Q: How does a binder grip a largely helical site where greasy side chains lie among charged ones? The target is anthocyanidin 3-O-glucosyltransferase from fabids.

Target sequence: MPPPHELAELAEALEASGFPFLWSIKENPEEKLPNGFLERTKEKGKIVSWTPQVKVLQHKATGVFMTHSGWNSILESIIGKVPMICRPFFGDQHLNTRIIEAVWEAGVGIKGAIIRKDATIEALNLILSTEEGDKMREKLGALKELALDAVKSDGSSAENFKDLVEIVTK

Starting nanobody: EVQLVESGGGLVQPGGSLRLSCAASGYNLSGLVFGWYRQAPGKGREFVAAILPKGITEYADSVKGRFTISRDNSKNTVYLQMNSLRAEDTAVYYCAAFYPLGIPNRYWGQGTQVTVSS

The two are predicted to dock like this:
């Protein structure tokens, strides 16, 4: 969960962007979000306490996934072919973000590594409204095929990868 | 199969320098991410630095500006140049390698001890 000031920045970005959204916030979203945000965005957005993330990411209406770059969420996004906006917090998440950006070219990190309104809108538009998003989706198609091909192999790496793909696709 | 052997650890005074080496052997090494991790006594293993297949590097905040990761493909060796060493850098340092799509499945070396002490 991002700090409260980042939640407010994200909320303002989502409202200003005009894109439909689904946002999982476990407890007390009214206390964590700008006054009136829920009412002003109820026609385009939905706040839920929990979401079936694997199913949502495989839905064809899902155009972008904002994630902290944990490996399980990354794999789910690859299987769903959904470009990522990354806000890493700790551990290997920073390395994972660089892999997504520079090796896979399947997403972007938030500039400054902190959720800011302007940086978020920029990333959303890049992915949803420009050819760069189309290129990311092509890369994700190829990545998904590589992941599925790896599951068909009999090696020890393939067995471990099969377990992760199976978990994600349930 | 990938095998990793670390070397270059030792005892050094605060402010000193060490260069760690990680010799890699095995099949298809060019596609690997290489990284250095460390584990102090009683603590979990923490990320230190990584070098990606295209030469892009990433560092933990605690070592930025002091440590430099590099790679010599002709020798299949990854280096960690550690400058301005501090007591909190004392740990066993592990070389790691993995294919990007195989992130949970890392190859690990056996580790090399770095001790920073007066």
């Amino acid at each position: 969960m991002p700090p409260p000031h980042e939640l407010a920045e994200l909320a303002e970005a989502l409202e200003a962007s005009g894109f439909p959204f689904l946002w999982s916030i476990k407890e007390n979203p009214e206390e964590k979000l700008p006054n009136g945000f829920l009412e002003r965005t109820k026609e385009k957005g939905k706040i839920v306490s929990w979401t079936p993330q694997v199913k949502v990411l495989q839905h064809k209406a899902t155009g972008v996934f904002m994630t902290h770059s944990g490996w399980n969420s990354i794999l789910e996004s690859i299987i769903g072919k959904v470009p990522m906006i990354c806000r890493p917090f700790f551990g290997d998440q920073h390395l994972n973000t660089r892999i997504i950006e520079a090796v896979w070219e399947a997403g972007v990190g938030i500039k400054g590594a902190i959720i800011r309104k302007d940086a978020t809108i920029e990333a959303l538009n890049l992915i949803l409204s420009t050819e760069e998003g189309d290129k990311m989706r092509e890369k994700l198609g190829a990545l998904k095929e590589l992941a599925l091909d790896a599951v068909k192999s009999d090696g020890s790496s393939a067995e471990n990868f099969k377990d992760l793909v199976e978990i994600v696709t349930k | 199969e990938v095998q990793l052997v670390e070397s270059g650890g030792g005892l050094v005074q605060p402010g000193g320098s060490l260069r760690l080496s990680c010799a890699a052997s095995g099949y298809n090494l060019s596609g690997l991410v290489f990284g250095w991790y460390r584990q102090a006594p009683g603590k979990g293993r923490e990320f230190v630095a990584a070098i990606l297949p295209k030469g892009i590097t990433e560092y933990a905040d605690s070592v930025k500006g002091r440590f430099t990761i590099s790679r010599d493909n002709s020798k299949n060796t990854v280096y960690l140049q550690m400058n301005s060493l501090r007591a909190e850098d004392t740990a066993v340092y592990y070389c790691a390698a993995f294919y990007p799509l195989g992130i949970p499945n890392r190859y690990w070396g056996q580790g090399t001890q770095v001790t920073v002490s007066s």

A: It has to cover the nonpolar groups while leaving the charges a partner or access to water. All structures and outcomes here are computed, not measured, with each effect drawn from comparing predicted interfaces.

Q: Call the best design so far the template. Binder Glu58 in CDR2 forms a salt bridge with target Arg98, and Pro100 in CDR3 rests on target Trp104. Is E58D/P100I worth synthesizing for tighter binding?

A: No, it is predicted to bind far worse. No reliable pose emerges, so contacts cannot explain the loss, and neither replacement can be blamed alone.

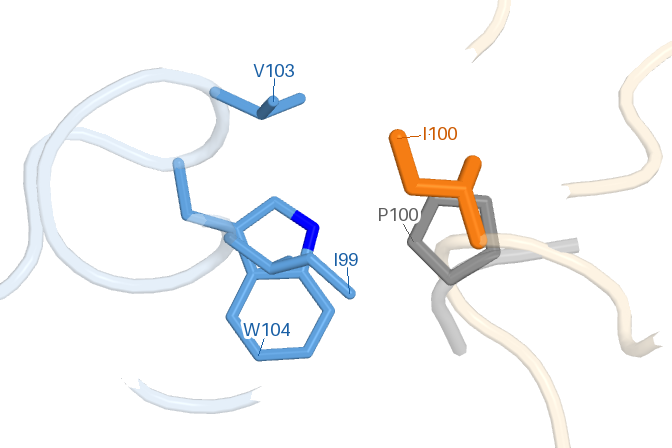
P100I near target Ile99, Val103 and Trp104, with the old side chain gray, the new one orange and target residues blue. Only one of the repeated predictions is pictured each time, with dashes for its possible hydrogen bonds; the discussion ignores those that don't recur across predictions.

Q: Asn105 in CDR3 hydrogen-bonds to target Asn160. Does N105Y reduce binding?

A: No, predicted binding increases, and this variant becomes the template. Tyr105 has no steady partner, and binder Tyr37 stops packing against target Asp92, so the contacts leave the gain unexplained.

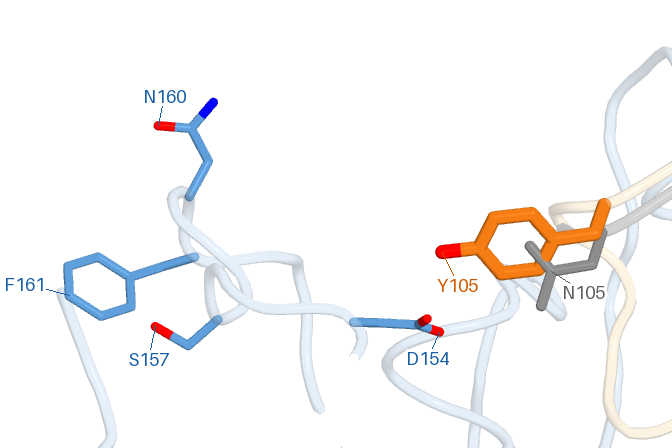
N105Y near target Ser157, Asn160 and Phe161.

Q: Ile103 in CDR3 leans on target Trp71. Is I103M bad news for binding?

A: No, the prediction is good news, and Met103 joins the template. It touches target Trp71, Asn96 and Trp104, probably because a longer, unbranched chain can bend between them.

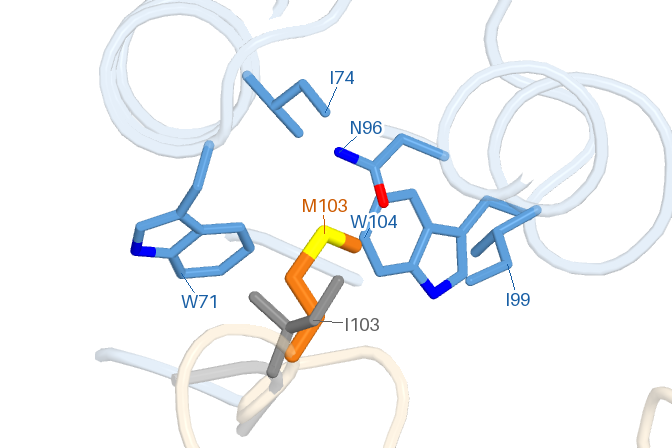
I103M near target Trp71, Asn96 and Trp104, with the old binder laid onto the new pose.

Q: Val33 in CDR1 only grazes target Leu95 and Ile99. Does V33L strengthen, weaken or preserve binding?

A: It weakens it greatly, by this estimate. Leu33 settles against target Ile99 and binder Pro53 reaches target Val103, but binder Ile56 leaves target Ala102. The extra bulk may disturb how CDR2 sits.

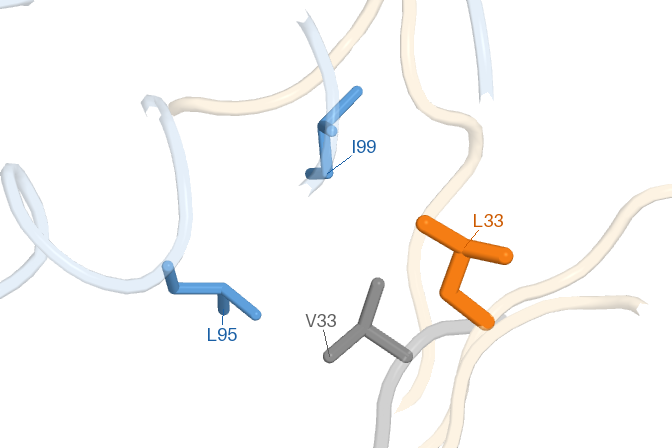
V33L near target Leu95 and Ile99.

Q: Binder Met103 spans target Trp71, Asn96 and Trp104. Is binding enhanced by M103Y?

A: No, predicted binding is diminished. Tyr103 packs against and hydrogen-bonds to target Trp71 and Asp92, but gives up Asn96 and Trp104, while binder Pro104 loses target Trp71. A rigid ring seems to fit less well than a flexible chain.

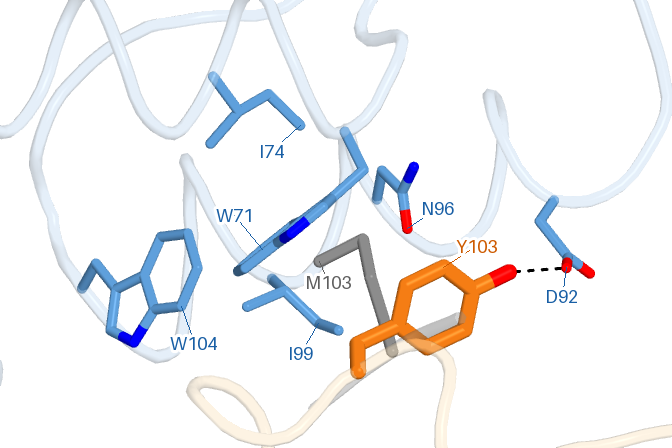
M103Y near target Trp71, Asp92, Asn96 and Trp104.

Q: Gly31 in CDR1 has no stable contact, and Pro104 in CDR3 lies against target Trp71. Is G31S/P104N worth making for tighter binding?

A: Probably not; predicted binding looks unchanged, so the template stays. Ser31 finds no partner and Asn104 still meets target Trp71, which may be why little changes.

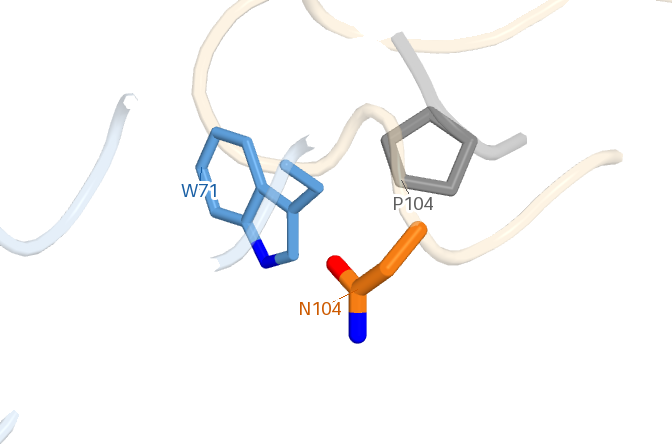
P104N beside target Trp71.

Q: Neither Gly102 nor Tyr105 in CDR3 steadily touches the target. Does G102L/Y105P reduce binding?

A: Yes, sharply, in the prediction. Leu102 meets target Phe161 and Pro105 brushes target Asp92, but the pose shifts. Binder Arg106 loses its salt bridge to target Asp92, and binder Pro104 leaves target Trp71. Either replacement could restrict the loop's backbone.

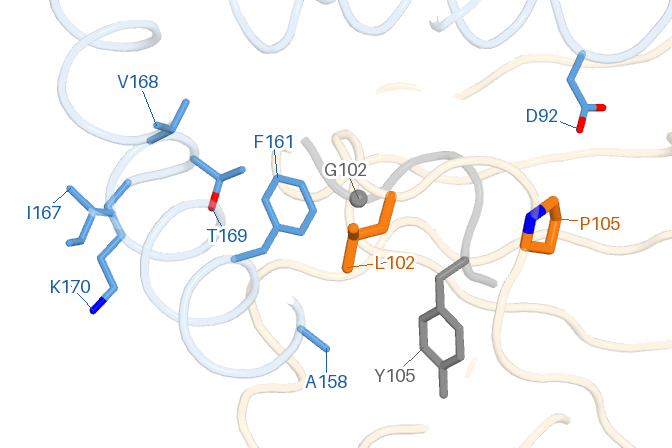
G102L/Y105P with target residues including Asp92 and Phe161.

Q: Tyr99 in CDR3, like Tyr105, lacks a lasting target contact. Is Y99W/Y105E bad news?

A: Yes, binding is expected to fall. Neither new residue engages the target, and binder Met103 loses target Trp104. An indirect effect on the loop is possible, but the cause is unclear.

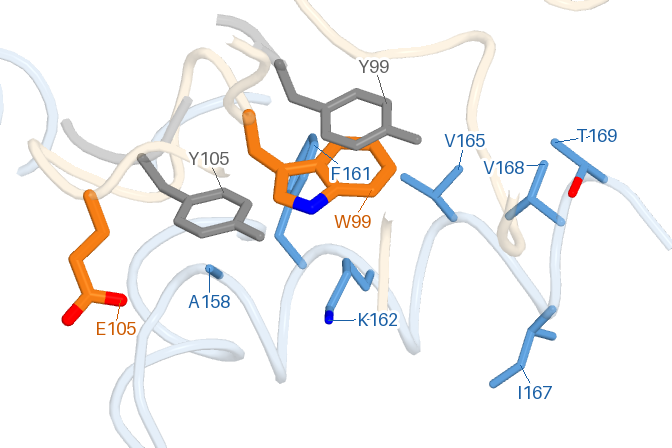
Y99W/Y105E with target Phe161, Lys162 and Val165.

Q: Binder Pro100 sits on target Trp104. What is your estimate for P100L: stronger, weaker or preserved binding?

A: Preserved, by this estimate, and the template keeps proline. Leu100 touches target Ile99 and Trp104 in a shifted pose. Binder Met103 loses target Trp104, but binder Tyr37 gains packing on target Asp92, as do binder Phe47 and Leu52 on target Leu95. These changes may cancel.

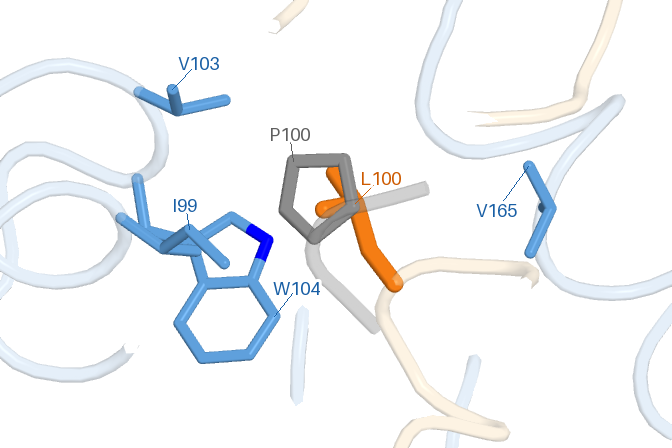
P100L near target Ile99, Val103 and Trp104.

Q: Leu101 in CDR3 nestles against target Trp104 and Leu146. Does L101V enhance binding?

A: No, modelled binding is greatly diminished. Val101 keeps target Trp104 but trades Leu146 for Leu164, the pose moves, and binder Met103 loses target Trp104. Valine probably lacks the reach and shape for this nonpolar patch.

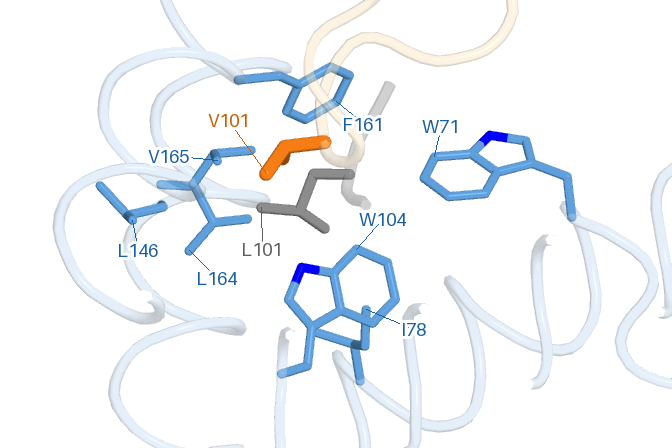
L101V near target Trp104, Leu146 and Leu164.

Q: Leu52 in CDR2 covers target Arg98, Ile99 and Val103, while binder Leu101 holds target Trp104 and Leu146. Is L52I/L101I worth synthesizing?

A: No, it is predicted to bind worse. Ile52 touches target Leu95 and Arg98, while Ile101 only skims target Trp104 and Leu143. Despite new packing elsewhere, binder Lys54, Ile56 and Met103 lose target Glu105, Ala102 and Trp104, respectively. Branching nearer the backbone may fit poorly at either position or both.

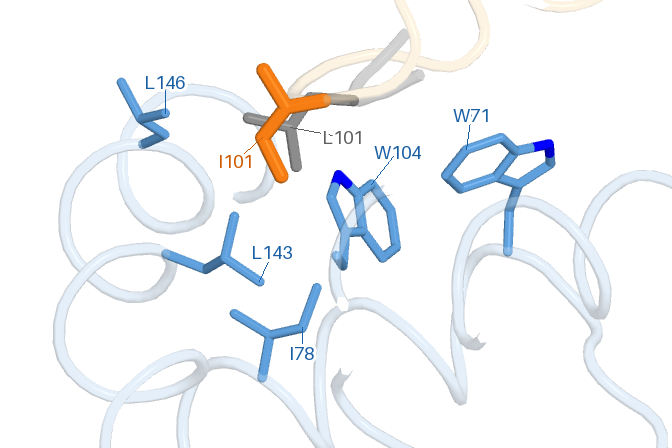
L101I near target Trp104, Leu143 and Leu146.

Q: Binder Gly102 and Tyr105 still have no steady partners. Does G102S/Y105F reduce binding?

A: No, predicted binding holds, and the template is unchanged. Ser102 grazes target Ser157 and Phe105 rests on target Asn160, contacts that apparently add little.

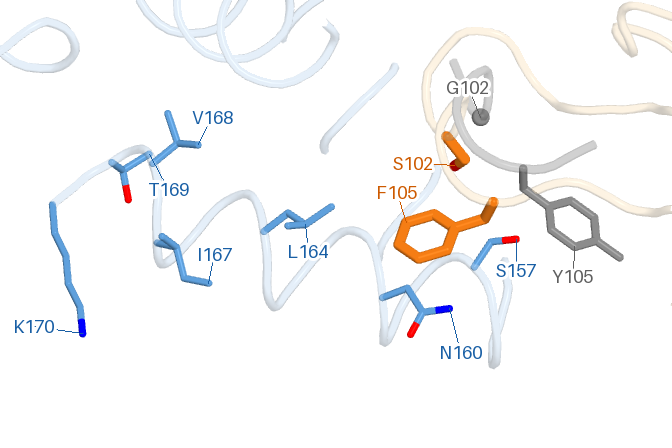
G102S/Y105F near target Ser157 and Asn160.

Q: In CDR2, Thr57 makes no consistent contact and Glu58 pairs with target Arg98. Is T57L/E58F bad news?

A: No, it is good news for predicted binding, and both replacements enter the template. Leu57 has no steady contact, while Phe58 lies across target His94, Leu95 and Arg98. Binder Pro53 now packs against target Val103 and binder Lys54 hydrogen-bonds to that valine's backbone, though binder Ala50 leaves target Leu95. Broad aromatic packing may outweigh the lost salt bridge, but no variant separates the two replacements.

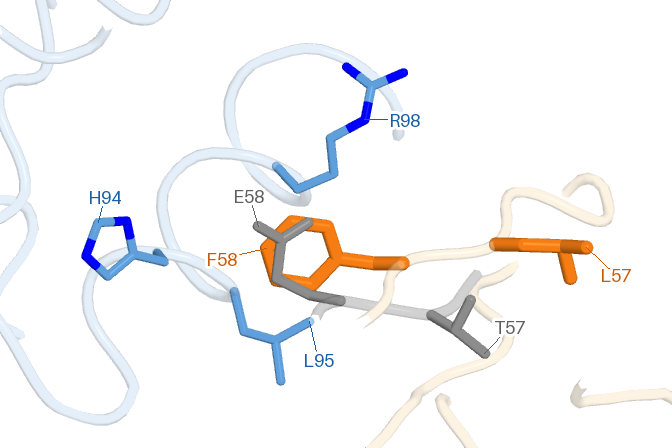
T57L/E58F near target His94, Leu95 and Arg98.

Q: On this template, binder Pro104 still touches target Trp71. Does P104N alone strengthen, weaken or preserve binding?

A: It preserves it, by this estimate, and is not carried forward. Asn104 keeps that contact, and binder Tyr37 gains packing on target Asp92. The proline ring appears dispensable.

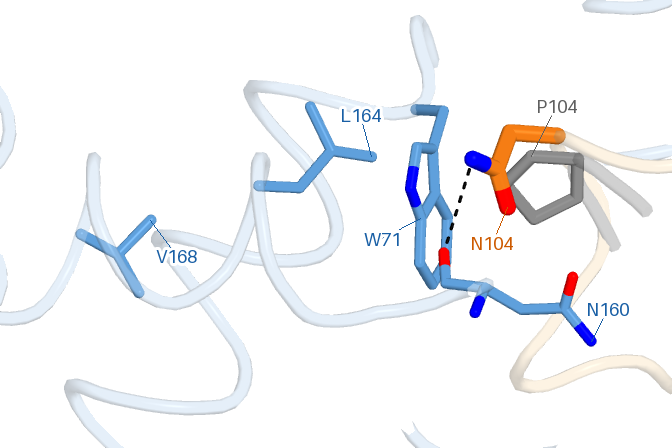
P104N with target Trp71, Asn160 and Leu164.

Q: Binder Leu52 now rests on target Arg98 and Val103. Is binding enhanced by L52V?

A: No, it is predicted to be much diminished. Without a dependable pose, it is only an inference that valine is too short, or branches too early, to span those residues.

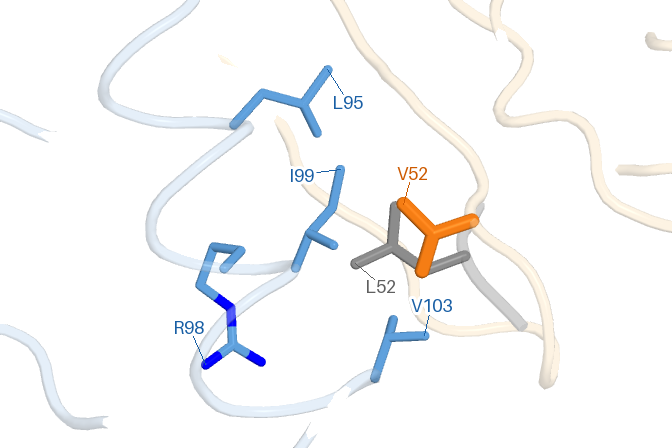
L52V near target Leu95, Arg98, Ile99 and Val103.

Q: Which design comes out best overall?

A: The one carrying T57L/E58F/I103M/N105Y. It is predicted to bind far better than the start, with moderate confidence in the modelled interface.

Final sequence: EVQLVESGGGLVQPGGSLRLSCAASGYNLSGLVFGWYRQAPGKGREFVAAILPKGILFYADSVKGRFTISRDNSKNTVYLQMNSLRAEDTAVYYCAAFYPLGMPYRYWGQGTQVTVSS

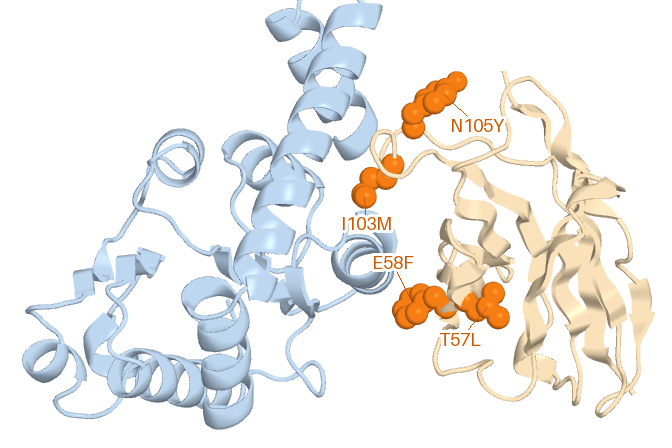
The final complex, with the target pale blue, the binder pale orange and side chains that differ from the start as orange spheres.

Q: What does this target want from a binder?

A: The predictions favor well-fitted nonpolar side chains. In CDR3, that means Phe98 on target Leu95 and Ile99, Leu101 against target Trp104, Leu143 and Leu146, and flexible Met103 reaching target Trp71, Asn96 and Trp104. In CDR2, they favor Leu52 across target Arg98 and Val103, and aromatic Phe58, seen only alongside Leu57. Polar contacts complete the modelled interface: binder Tyr37 and Arg106 pair with target Asp92, and binder Lys54 with target Glu105.

The binder tolerates leucine at 100 and asparagine at 104. The predictions argue against valine at 52 or 101, isoleucine at both together, leucine at 33 and tyrosine at 103, as well as the pairs E58D/P100I, G102L/Y105P and Y99W/Y105E. Here, a side chain's shape seems to matter as much as its hydrophobicity.